Designing a minibinder against a fish cystatin-B-like protein

The target is cystatin-B-like isoform X1 from Megalobrama amblycephala: MIWICFIIKVSLVGAFNTDRLPDNTVYFIQDLITSTMNTECGVGAWTTEKVVTPEEKKICHEVKSDIEKMVGANLKAYIPLSFRIQIVAGTKHLVKVYVGVNKCVHAMIYQALPCNGEKLTVTGVQHPKTASEPLIPFGH

The starting binder has 63 residues: SNMSEKELYEVAEESAEYVKNSGYRGAARRRAIDAYLHIIRVMADDNGYSVKKHQAYLRRLFQ

Co-folded model of the target and the binder:
Amino acid sequence: MIWICFIIKVSLVGAFNTDRLPDNTVYFIQDLITSTMNTECGVGAWTTEKVVTPEEKKICHEVKSDIEKMVGANLKAYIPLSFRIQIVAGTKHLVKVYVGVNKCVHAMIYQALPCNGEKLTVTGVQHPKTASEPLIPFGH
Amino acid sequence: SNMSEKELYEVAEESAEYVKNSGYRGAARRRAIDAYLHIIRVMADDNGYSVKKHQAYLRRLFQ
């Protein structure tokens, strides 16, 4: 494992000419390095913003009522769009959910370790956000 | 997930109207359009409608 990670890092750095690469290529390389470090350490940086997966949709729907409580409204439109995660002792999920009329909610969700039943806790929300605003970690 | 196909067309129309009235230009306008194309994809997939058809409709609203 360490040898494979080292070879990957050397290959990516060896092909390195960032002043001629598109911005999204540098961003992709940075994300790959971060993901590799997170896997090995079990604690890590935030991933880049990714298109919602079935697993993240499920998490967002499980906490809908908690998000509604924190927003102070029932959300008739509720469509998970994208997410970022950070591996800690458990997992933090930062999610973007479309709630209609060009409004999104950004929500921070803590997921406990499997040994604690993977309990989900909404620790913060930001609302309203526009659909094009990026997910920025919050809640210092 | 009981959104009708008519309602999905209406979401596209409302989204396009919002972007047109927003004053977004250049890259900011492109990012907004891309965000709404993503919204349409998620809604269409969730309800079993054609992503290609509904995204094409949204793009047409910006012609």

The site combines target strand residues Ile79, Pro80, Leu81 and Tyr98, helical Lys57, and loop residues Val51, Val101, Asn102, Thr130, Ala131 and Ser132. The binder meets it mainly with helix 2, joined by Tyr18 from helix 1. All structures and binding effects here are computational predictions, with no experimental measurements behind them. Each trial mutates the parent sequence, meaning the best design so far, and is compared with it.

Trial 1. For Asp46→Pro, the predicted binding verdict is strongly unfavorable. Binder Asp46, in helix 2, forms a salt bridge with target Lys57, and the variant has no reliable bound arrangement. Proline removes the charge and cannot donate a helical backbone hydrogen bond, so either effect could be responsible. The parent sequence stays.

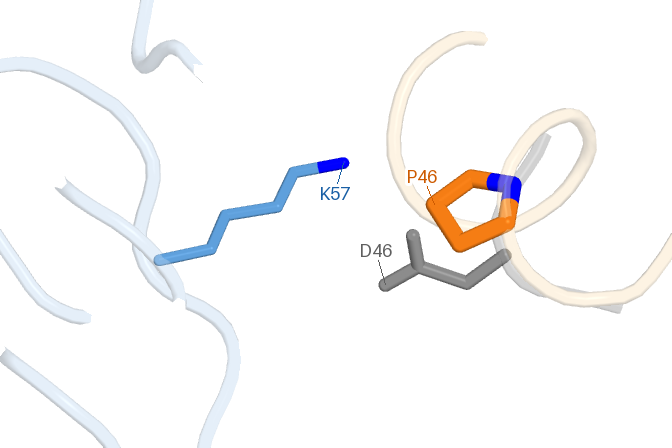
Asp46→Pro overlaid on the parent pose near target Lys57, with the old side chain gray, the new one orange and target residues blue. Only one of the repeated predictions is pictured each time, with dashes for its possible hydrogen bonds; the text counts only contacts that most of the models share.

Trial 2. With Asn2→Ser/Tyr18→Leu, the binder is predicted to be much looser than the parent sequence. Binder Asn2 is a loop residue without lasting target contact, whereas Tyr18 rests against target Asn102. The variant's placement is uncertain. Losing the flat aromatic ring is the likelier cause, although the mutations are not separated. Both are discarded.

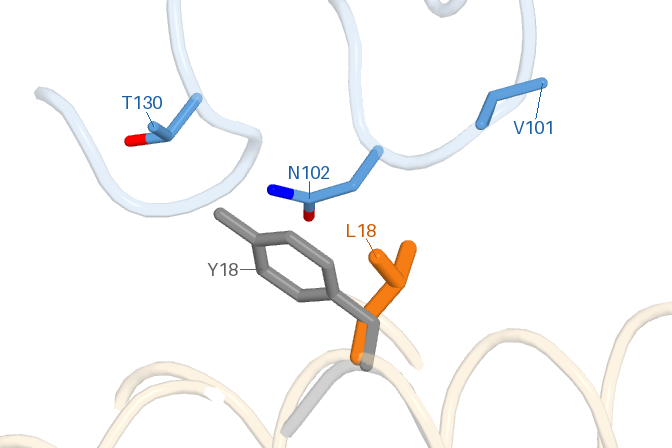
Tyr18→Leu overlaid on the parent pose near target Val101, Asn102 and Thr130.

Trial 3. Relative to the parent sequence, Tyr24→Asp makes the modelled interaction much weaker and is dropped. This binder loop residue only grazes target Thr130 and Ser132, yet the variant finds no convincing position on the target. Such light contacts do not explain the loss; the ring may help organize the binder's own loop.

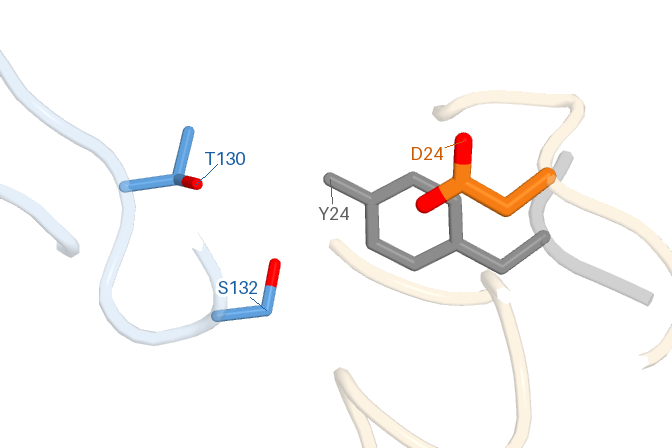
Tyr24→Asp near target Thr130 and Ser132.

Trial 4. Evaluating Tyr36→Pro suggests far poorer binding in the model. Binder Tyr36, in helix 2, hydrogen-bonds to target Asn102 and lies against both Asn102 and Ala131. Proline offers neither ring face nor hydroxyl and may also kink the helix. No dependable complex emerges, and tyrosine stays.

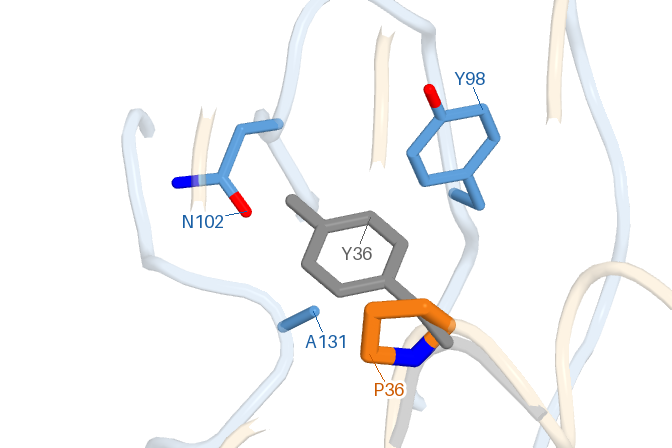
Tyr36→Pro overlaid on the parent pose near target Tyr98, Asn102 and Ala131.

Trial 5. The Ala32→Lys variant is predicted to be a weaker binder than the parent sequence. Binder Ala32, in helix 2, just brushes target Ser132, and with lysine the binding geometry is unresolved. A long side chain may be hard to accommodate beside this target loop. Alanine is retained.

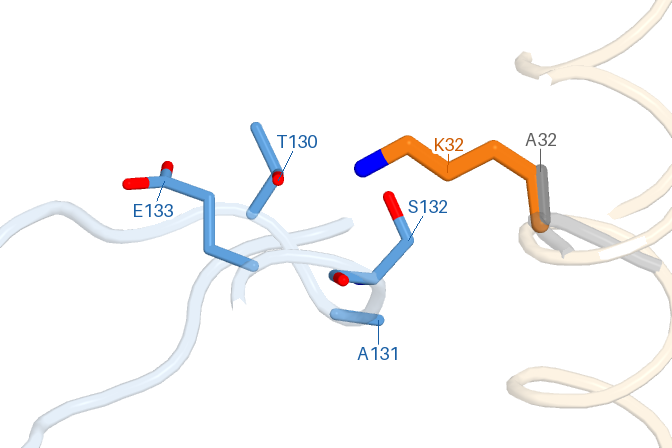
Ala32→Lys overlaid on the parent pose near target Thr130, Ala131, Ser132 and Glu133.

Trial 6. For Ile39→Phe, the computed verdict is strongly unfavorable. Binder Ile39, in the middle of helix 2, makes hydrophobic contact with target Leu81 and Tyr98. Phenylalanine is also hydrophobic, but its rigid ring probably needs more room than this spot provides. The variant cannot be placed with confidence and is set aside.

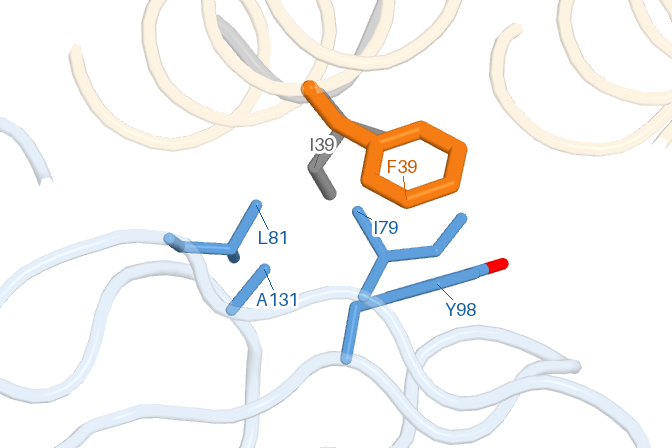
Ile39→Phe overlaid on the parent pose near target Ile79, Leu81, Tyr98 and Ala131.

Trial 7. With Ala35→Asn/Tyr36→Arg, binding is expected to be looser than for the parent sequence. Binder Ala35 fits against target Ala131 and Ser132, next to the contacts of Tyr36. Asparagine adds polar bulk, while arginine exchanges an aromatic ring for a flexible, charged chain. Either could account for the poorly defined complex, and neither is kept.

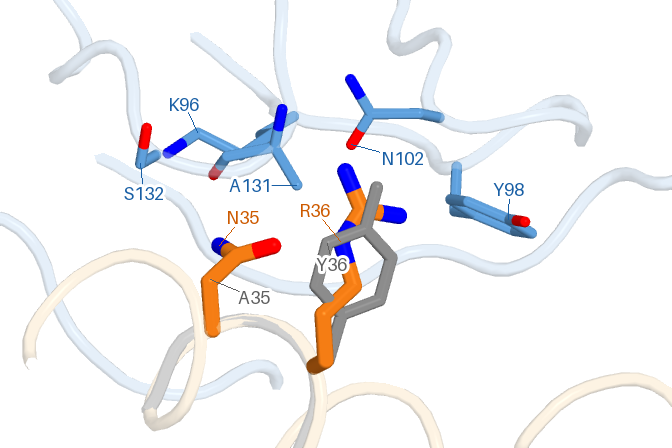
Ala35→Asn/Tyr36→Arg overlaid on the parent pose near target Lys96, Tyr98, Asn102, Ala131 and Ser132.

Trial 8. Relative to the parent sequence, Leu8→Ala makes the predicted interaction stronger. Neither residue at this helix 1 position holds a steady contact with the target, and elsewhere binder Met43 loses its contact with target Tyr98. The contacts therefore do not explain the gain. Alanine favors helices and might subtly alter how the binder's helices settle together. This variant becomes the parent sequence.

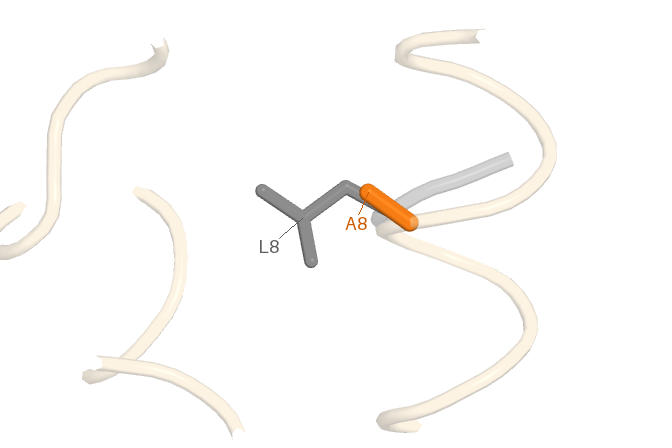
Leu8→Ala, with no target residue close enough to be drawn.

Trial 9. Evaluating Glu14→Gln/Ile39→Thr suggests far poorer predicted binding. Binder Glu14, in helix 1, makes only glancing contact with target Asn102, and glutamine removes its charge. Threonine keeps isoleucine's branching but would bring a hydroxyl to target Leu81 and Tyr98. That polarity is a plausible, though not isolated, reason why no clear binding mode appears. The pair is dropped.

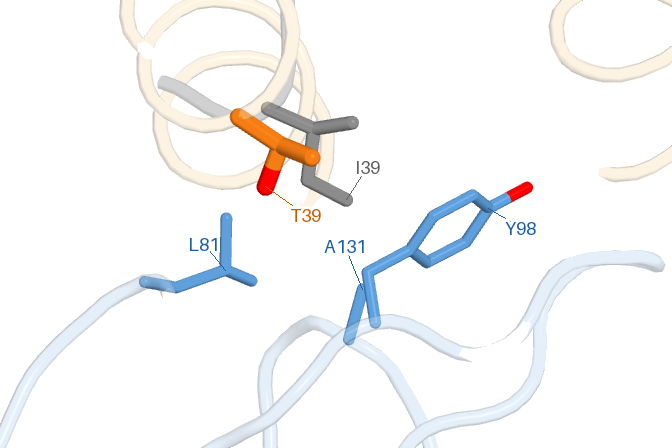
Ile39→Thr overlaid on the parent pose near target Leu81, Tyr98 and Ala131.

Trial 10. The Tyr24→His/Tyr36→Arg variant is modelled as a much weaker binder than the parent sequence. It alters the binder's light touch on target Thr130 and Ser132 and removes the ring lying on Asn102 and Ala131, leaving its position uncertain. Both positions have already proved sensitive, so the loss cannot be assigned to one. Both tyrosines stay.

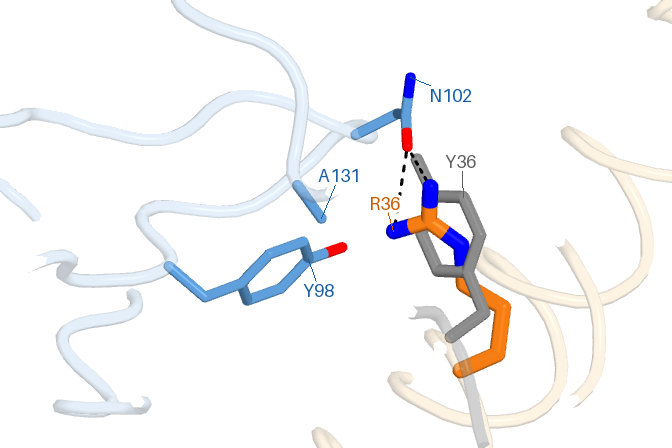
Tyr36→Arg near target Tyr98, Asn102 and Ala131.

Trial 11. For Tyr18→Phe/Ile39→Val, the predicted verdict is strongly favorable. Binder Phe18 keeps the contact with target Asn102 and adds Thr130, while Val39 still meets Leu81 and Tyr98. Elsewhere, binder Val11 now reaches target Tyr98, and binder Tyr36 trades its earlier hydrogen bond to Asn102 for bonds to the backbones of Asn102 and Ala131. Each mutation trims a side chain while preserving its aromatic or aliphatic character, which may let the binder sit closer. Neither can take the credit alone. Both join Ala8 in the new parent sequence.

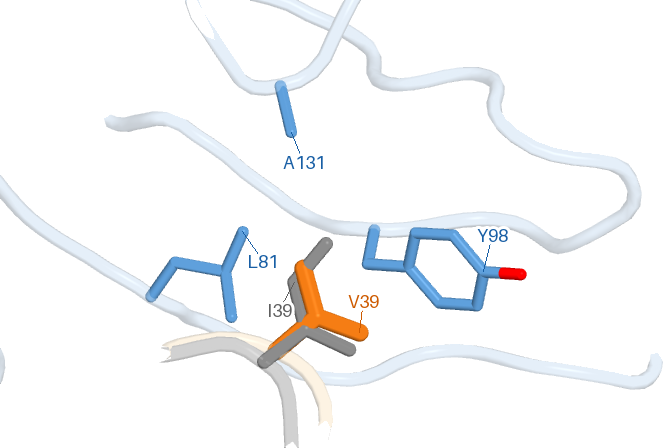
Ile39→Val near target Leu81, Tyr98 and Ala131.

Trial 12. With Tyr36→Leu/His38→Leu, the binder is predicted to be much looser than the parent sequence. Binder His38, in helix 2, lies against target Val51 and Leu81 and hydrogen-bonds to the Leu81 backbone. Leucine side chains can replace neither this bond nor those of Tyr36, so the target's backbone groups would probably lose their partners. No trustworthy complex results, and the parent sequence stands.

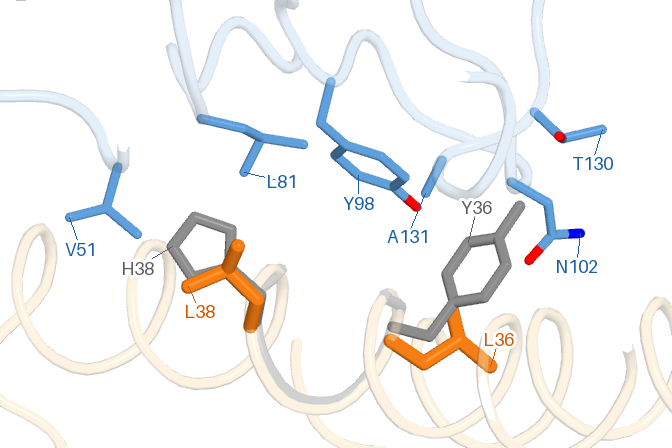
Tyr36→Leu/His38→Leu overlaid on the parent pose near target Val51, Leu81, Tyr98, Asn102, Thr130 and Ala131.

Trial 13. Relative to the parent sequence, Tyr36→Leu/Met43→Gln makes the computed interaction much weaker. Leucine again gives up the hydrogen bonds to target Asn102 and Ala131, while glutamine puts a polar amide where binder Met43, in helix 2, covers target Ile79. The bound geometry is unresolved. Because position 36 changes too, this says little about Met43 alone. Neither mutation is carried forward.

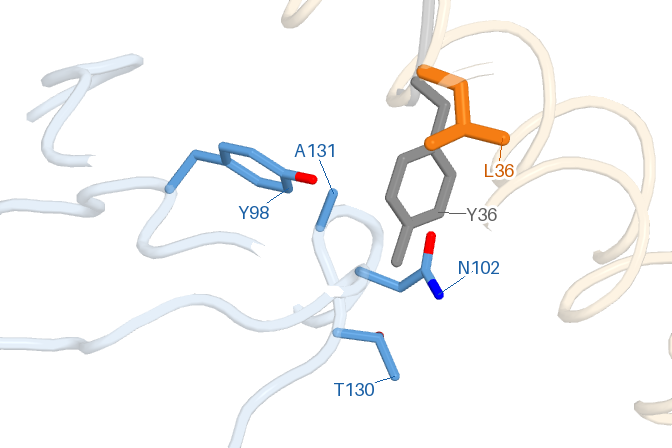
Tyr36→Leu overlaid on the parent pose near target Tyr98, Asn102, Thr130 and Ala131.

Trial 14. Evaluating Phe18→Tyr/Tyr36→Phe suggests far poorer binding in the model. The binder regains a hydroxyl at position 18, beside target Asn102 and Thr130, and loses the one that bonds to the target backbone from position 36. Earlier parent sequences dock with Tyr18, so the missing hydroxyl at 36 is the likelier reason this variant has no reliable placement, although the reversal at 18 may contribute. The swap is rejected.

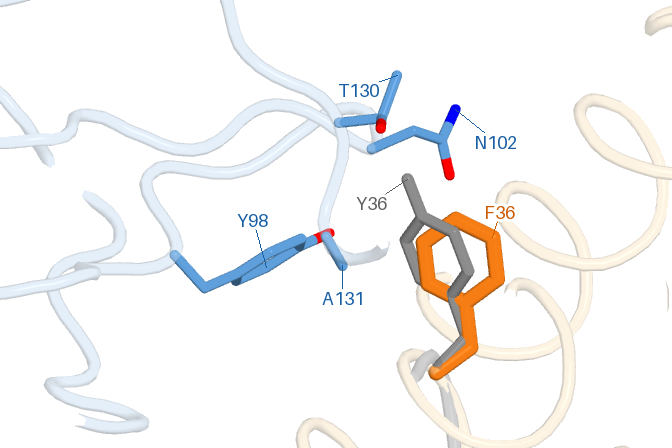
Tyr36→Phe overlaid on the parent pose near target Tyr98, Asn102, Thr130 and Ala131.

Trial 15. The Tyr24→Phe/Val39→Gln variant is expected to bind much more weakly than the parent sequence. Phenylalanine removes a hydroxyl from the binder loop near target Thr130 and Ser132. Glutamine is longer and more polar than valine, seemingly a poor match for target Leu81 and Tyr98, though its effect is not isolated. The complex is ill-defined, and both mutations are discarded.

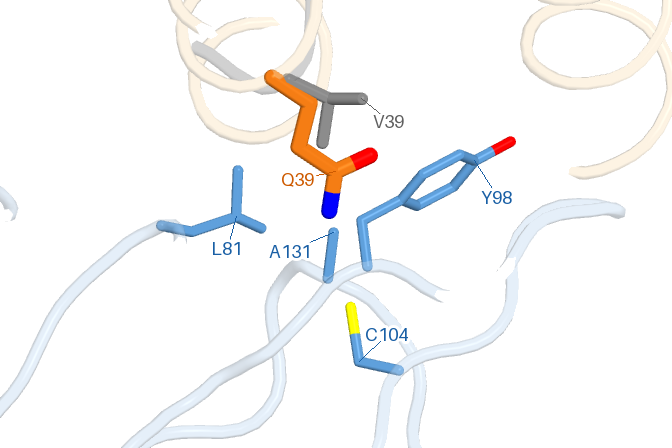
Val39→Gln overlaid on the parent pose near target Leu81, Tyr98, Cys104 and Ala131.

Trial 16. For Arg31→Ile/Val39→Phe, the computed verdict is strongly unfavorable. Binder Arg31, in helix 2, only skims target Ser132, and isoleucine removes its charge. Phenylalanine at 39 was already costly alone in trial 6, so crowding against target Leu81 and Tyr98 could be enough to explain the lack of a convincing complex. The parent sequence is unchanged.

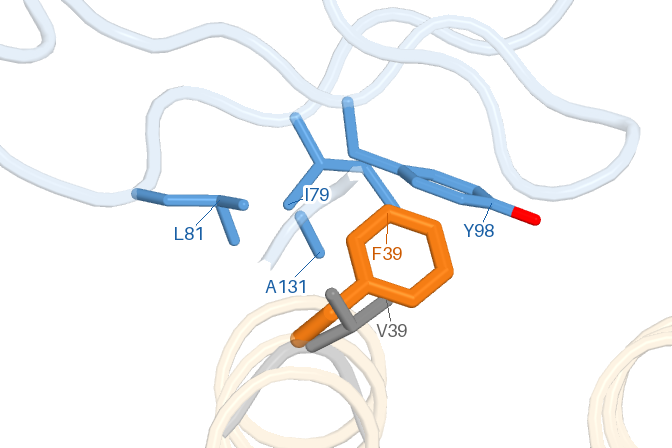
Val39→Phe overlaid on the parent pose near target Ile79, Leu81, Tyr98 and Ala131.

Trial 17. With Ala32→Ile, the binder is predicted to be much looser than the parent sequence. Alanine's slight contact with target Ser132 gives way to an uncertain placement. Since charged lysine and hydrophobic isoleucine both do worse here, size is probably the shared problem. Alanine stays.

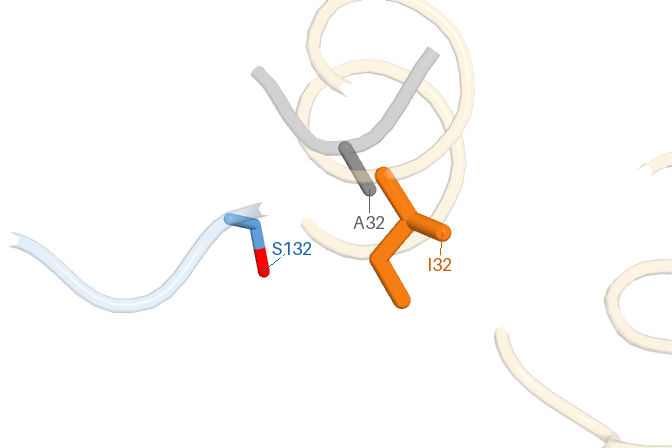
Ala32→Ile near target Ser132.

The best design overall comes from trial 11 and carries Leu8→Ala/Tyr18→Phe/Ile39→Val. Its interface is modelled with confidence, and it is predicted to bind far better than the starting design.

Its sequence is: SNMSEKEAYEVAEESAEFVKNSGYRGAARRRAIDAYLHVIRVMADDNGYSVKKHQAYLRRLFQ

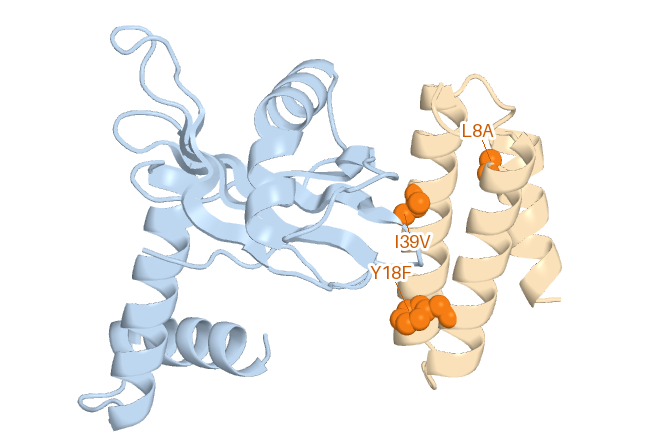
The final complex, with the target pale blue, the binder pale orange and the side chains that differ from the start as orange spheres.

The predictions favor a binder whose helix 2 combines compact hydrophobic packing with hydrogen bonds to the target backbone. Binder position 39 suits a branched aliphatic residue against target Leu81 and Tyr98, with valine in the best design. Around it, binder Val42 covers target Ile79 and Leu81, Met43 covers Ile79, and Val11 meets Tyr98. Binder Tyr36 bonds to the backbones of target Asn102 and Ala131, His38 bonds to that of Leu81, and Asp46 pairs with Lys57. Beside the target loops, the models favor phenylalanine at binder position 18, in combination with Val39, and small alanines at 32 and 35. Away from the interface, they prefer alanine to leucine at position 8.

The predictions argue against proline in helix 2, bulk at 32, a large or polar side chain at 39, and any of the tested replacements for Tyr24 or Tyr36. The evidence on Ala35, His38 and Met43 is less direct, because each changes only together with Tyr36.